Side-chain swaps in a nanobody against 6-carboxy-5,6,7,8-tetrahydropterin synthase

The target was bacterial 6-carboxy-5,6,7,8-tetrahydropterin synthase: MPRTATIDLFKESMKFSAGHFTIFSATERENLHGHNFTLRVRITGVVDDNGMLFDYRATKRRLIALCAAWNETLLLPERSPHLRLDTSDPAEVRARFGDELLRFLPRDVTLLPVVNVTLEELSRLIGERLAVDPEVGGDPTILAMVVEVASGPGQRIAWRWSRAGEGP

The starting binder was this nanobody, numbered sequentially along its chain: QVQLQESGGGLVQAGGSLRLSCAASGSIPGIILMGWYRQAPGKLRELVAAINTRGKTYYADSVKGRFTISRDNAKNTVYLQMNSLKAEDTAVYYCNALYPEDDGAKQYWGQGTQVTVSS

The two are predicted to dock like this:
Amino acid sequence: MPRTATIDLFKESMKFSAGHFTIFSATERENLHGHNFTLRVRITGVVDDNGMLFDYRATKRRLIALCAAWNETLLLPERSPHLRLDTSDPAEVRARFGDELLRFLPRDVTLLPVVNVTLEELSRLIGERLAVDPEVGGDPTILAMVVEVASGPGQRIAWRWSRAGEGP
Amino acid sequence: QVQLQESGGGLVQAGGSLRLSCAASGSIPGIILMGWYRQAPGKLRELVAAINTRGKTYYADSVKGRFTISRDNAKNTVYLQMNSLKAEDTAVYYCNALYPEDDGAKQYWGQGTQVTVSS
């Protein structure tokens, strides 16, 4: 067995305060509200002959930057079948839910390629971005990772990935 | 957009050697990692070896010191040199390539090549 270790990336700066609403159907959604989201990423890899894991400093910086980009914005789902987004006017983002129209300044909105802004989709989206990152998914010594997003104490969703991902 | 073609499998006596090849075609150069998995009957598929574009490698403990992965970037081909083969190396070997898509990673798989080690 190769010697392995897990780095737990859970920094105070890995957080974002963001607005959202969950969409349940063509006719039902939450009112717009916000959470103080937190991000925790655990990465398991091979410890080299010099006793070192991969260089996780760049990965940490990119996760902090991702959180900063989402911080203080409204997260809207680009792939929802129930929310029509219109960005043709550069002065505003319009979102239609049935007969309801929501209008926002572009600087206040982050559009995400998700079907719904949920912990499940946020953790998946972040995890999949790490899986294609040349410094993470492209590093053959990284064997597994867990991406957790929480919307407050007591609620968190984990997205799990392993390089041997076809197994059990 | 990526096609993988394995070759080099076959029957060999224990202690012998084989060299597997996997040629990638299609949307090159986007591939960020290539490697070999294997699956024996009734067992789970396992990662055997992998190599990225900068030459960094991984080997499963069961093959370390006996197998060598290498990459010819000009041909977009990876090789698995398998030495000192044992009966437990008998499996179908699958080439795998990791290719980034819009918002996720896509794995591409070859059809597999049988390696049988007789003891």

All structures and outcomes here were computed, not measured.

The first variant carried L33Q, in the binder's CDR1 loop, where leucine rested against the target's Pro140 and Arg163. Scored against the target, it showed a large loss in predicted affinity, so the starting design remained the incumbent, or best so far. No reliable bound structure emerged. A polar amide may have been a poor substitute for leucine against the proline ring.

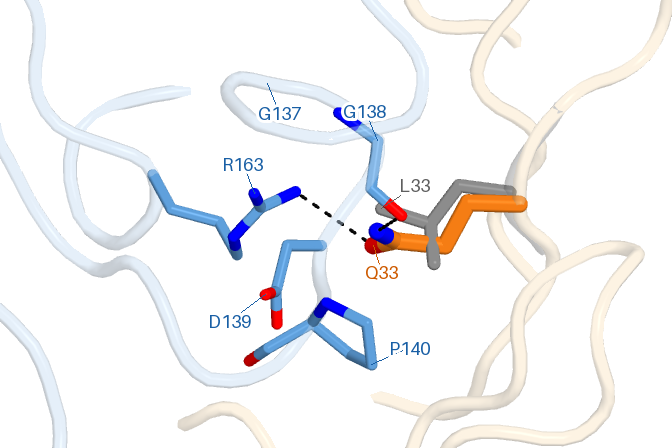
L33Q near target Pro140 and Arg163, with the old side chain gray, the new one orange and target residues blue. Each close-up shows one of several predicted models, with close polar atoms joined by dashes; the text goes by what most predictions agree on, which may be fewer bonds.

Next came Y58K in CDR2 and G104S in CDR3. Tyr58 lay against the target's Val46, Pro140 and Leu143, while Gly104 grazed its Glu128 and Val132. The prediction was essentially unchanged binding, and the incumbent stayed. Lys58 kept Pro140, lost the other two contacts and formed a salt bridge with target Glu166; Ser104 remained marginal. The new charge pair may have offset the lost hydrophobic packing.

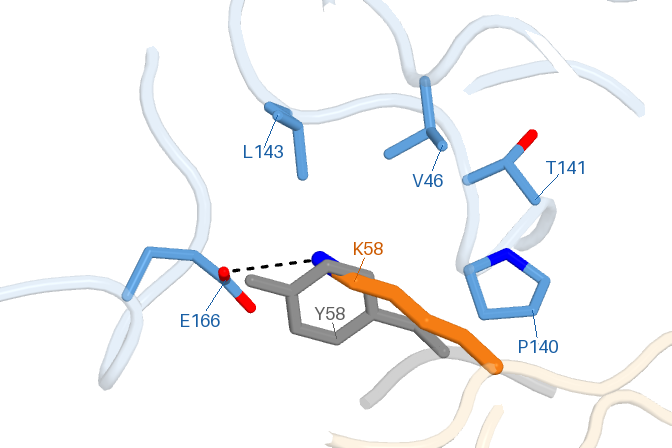
Y58K with target Val46, Pro140, Leu143 and Glu166.

K56Y replaced a CDR2 lysine that touched the target's Asp139, Pro140 and Thr141 and made a salt bridge with the aspartate. This swap was predicted to weaken binding greatly and was dropped. The variant could not be placed on the target with confidence. Tyrosine cannot supply a positive charge, so losing the salt bridge was a plausible cause, perhaps compounded by the ring's bulk.

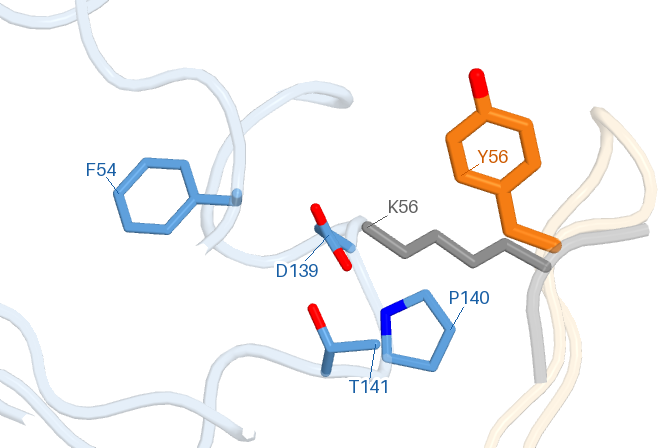
K56Y beside target Asp139, Pro140 and Thr141.

G104R put a long side chain where the CDR3 glycine had only brushed the target's Glu128 and Val132. The modelled interface was better than the incumbent's, and the swap was carried forward. Arg104 packed against target Glu128 and Arg124, despite sharing the latter's positive charge. Reaching this surface, with an acidic residue close by, probably outweighed the repulsion.

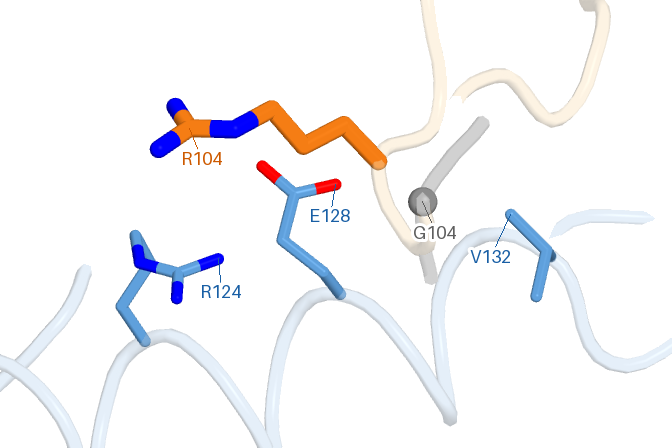
G104R with target Arg124, Glu128 and Val132.

A50R and I51F enlarged adjacent CDR2 residues, each of which scarcely met the target's Pro140. Together they gave a large loss in computed affinity, and neither was kept. There was no trustworthy bound structure to inspect. Crowding near Pro140 or distortion of the binder's loop could have been responsible, but the two swaps could not be judged separately.

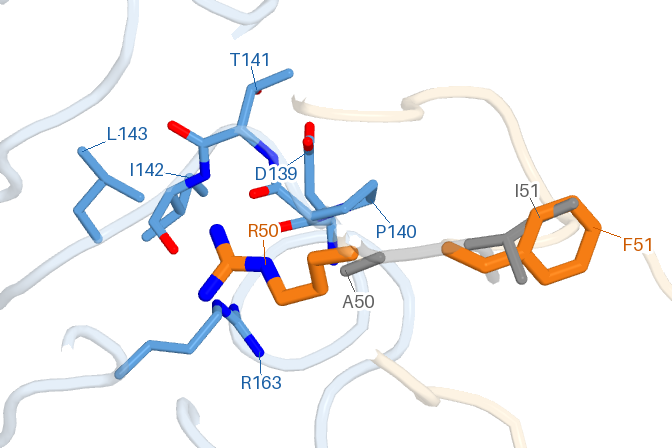
A50R and I51F laid onto the earlier design's pose, near target Asp139 through Leu143 and Arg163.

R104K and Q107L both fell in CDR3. Arg104 had been leaning on the target's Arg124 and Glu128, whereas Gln107 had no consistent partner. Predicted binding came out about the same, leaving the incumbent in place. Lys104 held on to Glu128 but no longer met Arg124, and Leu107 reached target Glu166. This suggested that either long, basic side chain could serve at 104, although the second swap might have masked a difference.

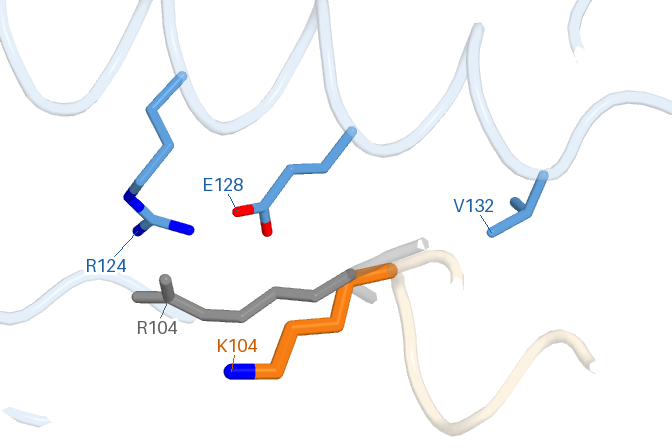
R104K with target Arg124, Glu128 and Val132.

The following variant combined Y58W with L98F. Binder Tyr58 contacted the target's Pro2, Val46 and Pro140, and Leu98 in CDR3 lightly touched its Ala131, Gly137 and Arg163. The pair was predicted to weaken binding sharply and was discarded. The complex was too uncertain to assign new contacts. Both swaps added rigid bulk, and one or both sites may have lacked room for it.

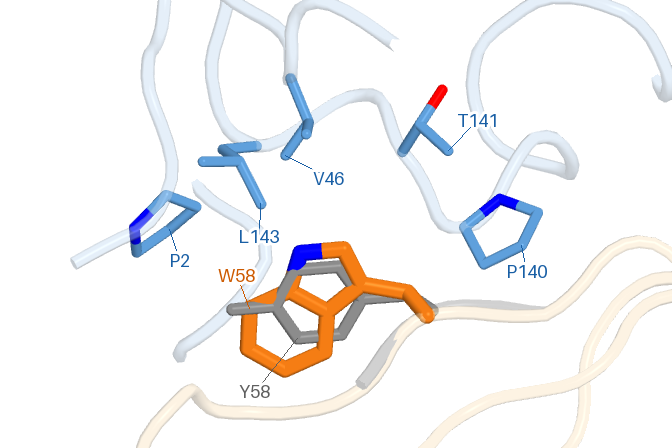
Y58W among target Pro2, Val46, Pro140 and Leu143.

I32L in CDR1 was paired with A105P in CDR3. Ile32 sat against the target's Val132 and Gly138; Ala105 touched target Ala131 and made a backbone hydrogen bond to Glu128. The computed interface improved on the incumbent's, and both swaps were adopted. Leu32 now met target Val132 and Pro134. Pro105 gave up the hydrogen bond but lay across Glu128, Ala131 and Val132 on the target's helix, while binder Tyr58 regained target Leu143. Better nonpolar fit, and perhaps a stiffer CDR3, could explain the gain, though neither swap was tested alone.

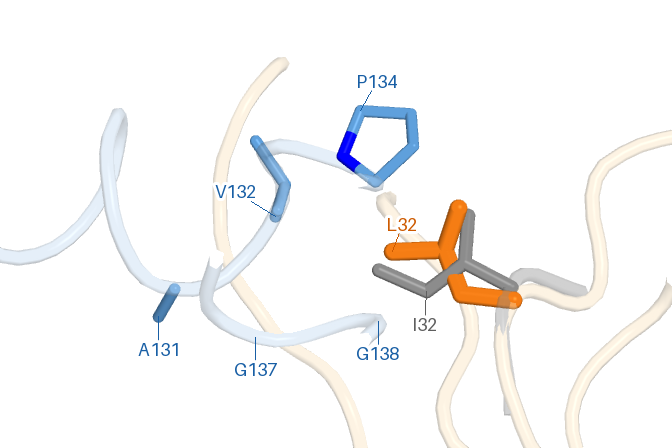
I32L near target Val132, Pro134 and Gly138.

L32N and R54L followed. Binder Leu32 covered the target's Val132 and Pro134, and Arg54 in CDR2 just reached its Glu135. This variant suffered a large loss in predicted affinity and was set aside. Asn32 hydrogen-bonded to the backbone of Val132 but lost the packing, Leu54 found no stable contact, and binder Tyr58 let go of target Leu143. The hydrogen bond probably failed to repay the lost hydrophobic contact, although R54L may also have contributed.

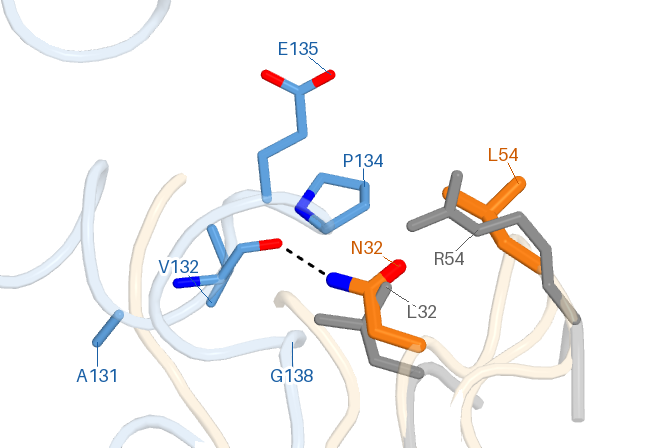
L32N and R54L with target Val132, Pro134 and Glu135.

L33Q was then combined with L98S. Binder Leu33 still rested on the target's Pro140 and Arg163, and Leu98 skimmed its Ala131, Gly137 and Arg163. The prediction was reduced binding, so the incumbent stood. Gln33 kept Pro140 and hydrogen-bonded to Arg163 and the backbone of Gly137, while Ser98 had no lasting contact. Burying a polar group costs it its bonds to water, so new hydrogen bonds need not yield a net gain. That reading suited both glutamine variants, though shrinking Leu98 could have added to this loss.

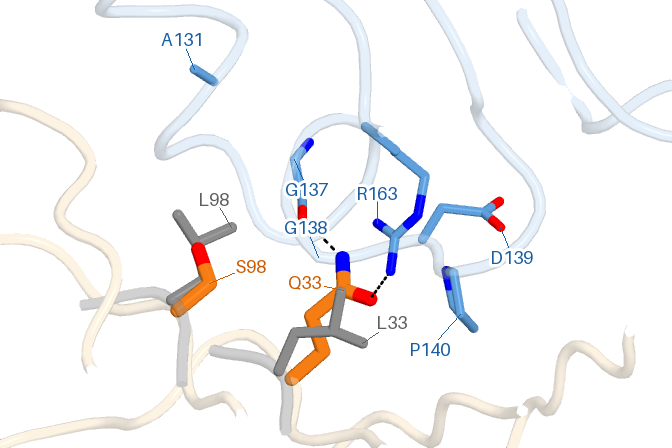
L33Q and L98S with target Ala131, Gly137, Pro140 and Arg163.

P105L and Q107N altered CDR3, where Pro105 spanned the target's Glu128, Ala131 and Val132, and Gln107 now grazed its Arg163 and Glu166. These swaps weakened modelled binding and were not retained. Leu105 kept Ala131 and Val132 and reached target Trp161, but lost Glu128. Asn107 only brushed target Ala164, and binder Tyr58 lost target Pro2. Proline's compact, rigid ring may have suited the site better, although its effect was not isolated.

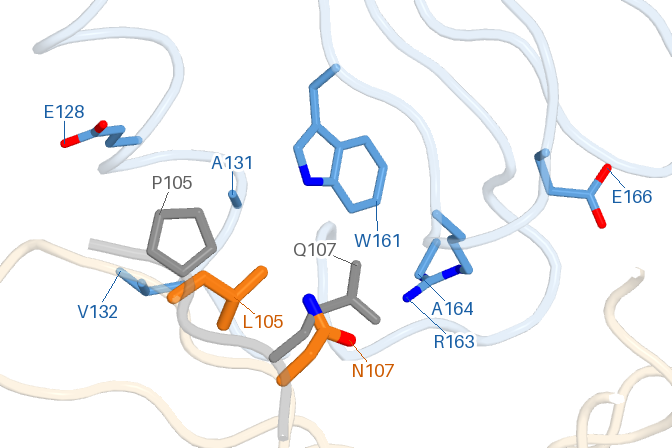
P105L and Q107N with target Glu128, Ala131, Val132, Trp161 and Ala164.

A50Y changed only the CDR2 alanine at the edge of the target's Pro140. The predicted interface was worse than the incumbent's, and alanine stayed. Tyr50 packed against target Arg163, while binder Leu33 lost that same residue and picked up target Gly138. The ring seemed to displace an existing contact. Together with the earlier variant containing A50R, this suggested little room at position 50.

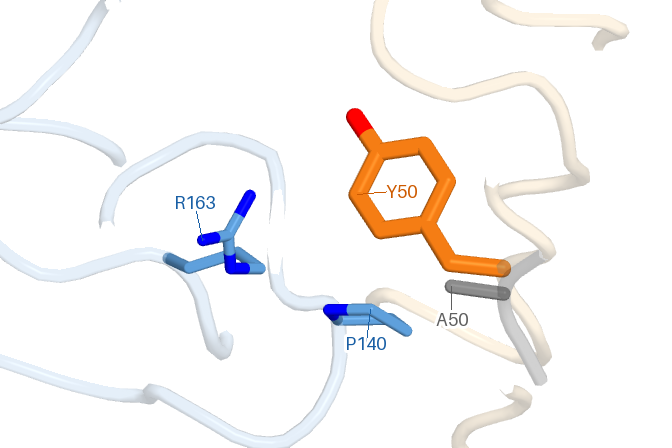
A50Y beside target Pro140 and Arg163.

K56G removed the CDR2 side chain that lay along the target's Asp139 and Pro140 and paired with the aspartate's charge. Computed affinity fell, and the swap was rejected. Gly56 made no salt bridge and hardly reached Pro140. Since both a large and a tiny uncharged replacement had fared poorly, lysine's charge and reach were probably what mattered.

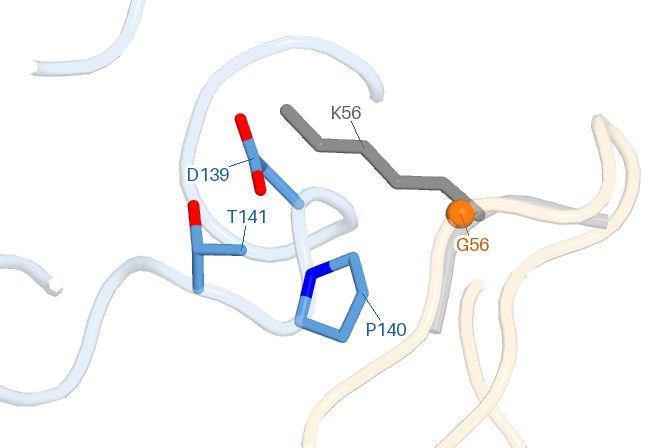
K56G beside target Asp139, Pro140 and Thr141.

R54S shortened the CDR2 arginine that made glancing contact with the target's Glu135. The prediction was little or no effect on binding, and the incumbent was kept. Ser54 had no regular partner, and binder Trp109 lost its contacts with target Glu166 through Pro168. Arg54 thus appeared dispensable, which pointed toward L32N as the likelier cause of the earlier loss with R54L.

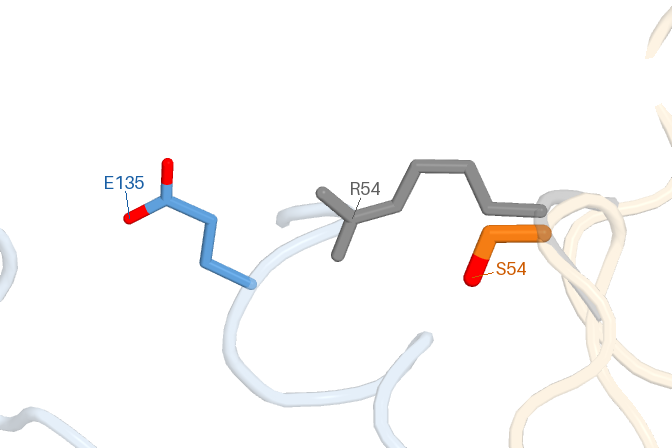
R54S with target Glu135.

P100R was tried with Q107N, both in CDR3. Pro100 rested on the target's Val132, and Gln107 lightly met its Arg163 and Glu166. The pair strengthened predicted binding, and this variant became the incumbent. Arg100 still packed against Val132, Asn107 grazed target Ala164, and the binder's framework Tyr37 lost a hydrogen bond to the backbone of target Arg163. These contacts did not explain the gain, and neither swap could be credited alone.

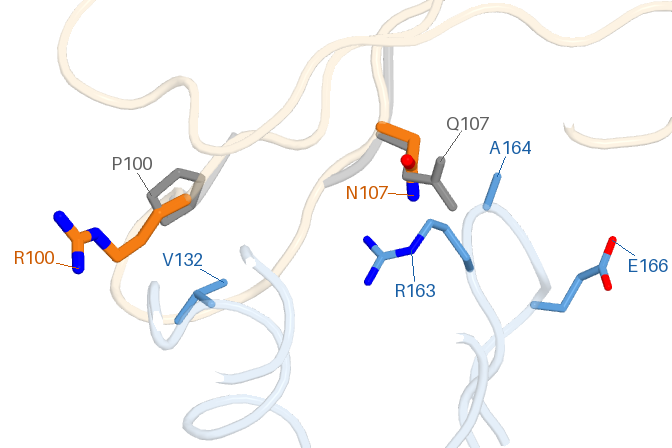
P100R and Q107N with target Val132, Arg163, Ala164 and Glu166.

That variant was the best overall, with a confidently modelled interface and predicted binding far better than at the start. It carried I32L, P100R, G104R, A105P and Q107N: QVQLQESGGGLVQAGGSLRLSCAASGSIPGILLMGWYRQAPGKLRELVAAINTRGKTYYADSVKGRFTISRDNAKNTVYLQMNSLKAEDTAVYYCNALYREDDRPKNYWGQGTQVTVSS

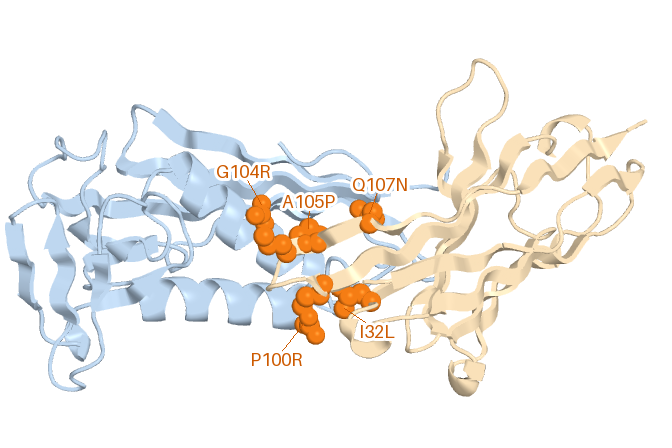
The whole final complex, with the target pale blue, the binder pale orange and side chains that differ from the start as orange spheres.

Taken together, the predictions favored a binder that covered two patches. At the target's Gly138 to Pro140 loop, they favored hydrophobic Leu33 against the proline and positive Lys56 paired with Asp139. Binder Tyr58 linked Pro140 to the target's Pro2, Val46 and Leu143, though lysine seemed tolerable there. Binder Asn52, Arg45 and Asp61 supplied hydrogen bonds to the target's backbone but were never varied.

At the target's helix, from Arg124 to Val132, the predictions favored nonpolar Leu32, compact Pro105 and a long, basic residue at binder position 104, whose arginine ended in a salt bridge with target Glu128. Binder Arg100 and Asn107 were supported only as a pair. The predictions argued against polar amides at binder positions 32 and 33, uncharged replacements at 56, bulk at 50, and larger rings at 58 and 98 together. Several of these lessons rested on paired swaps, but new hydrogen bonds were generally a poor trade for hydrophobic side chains that already fitted.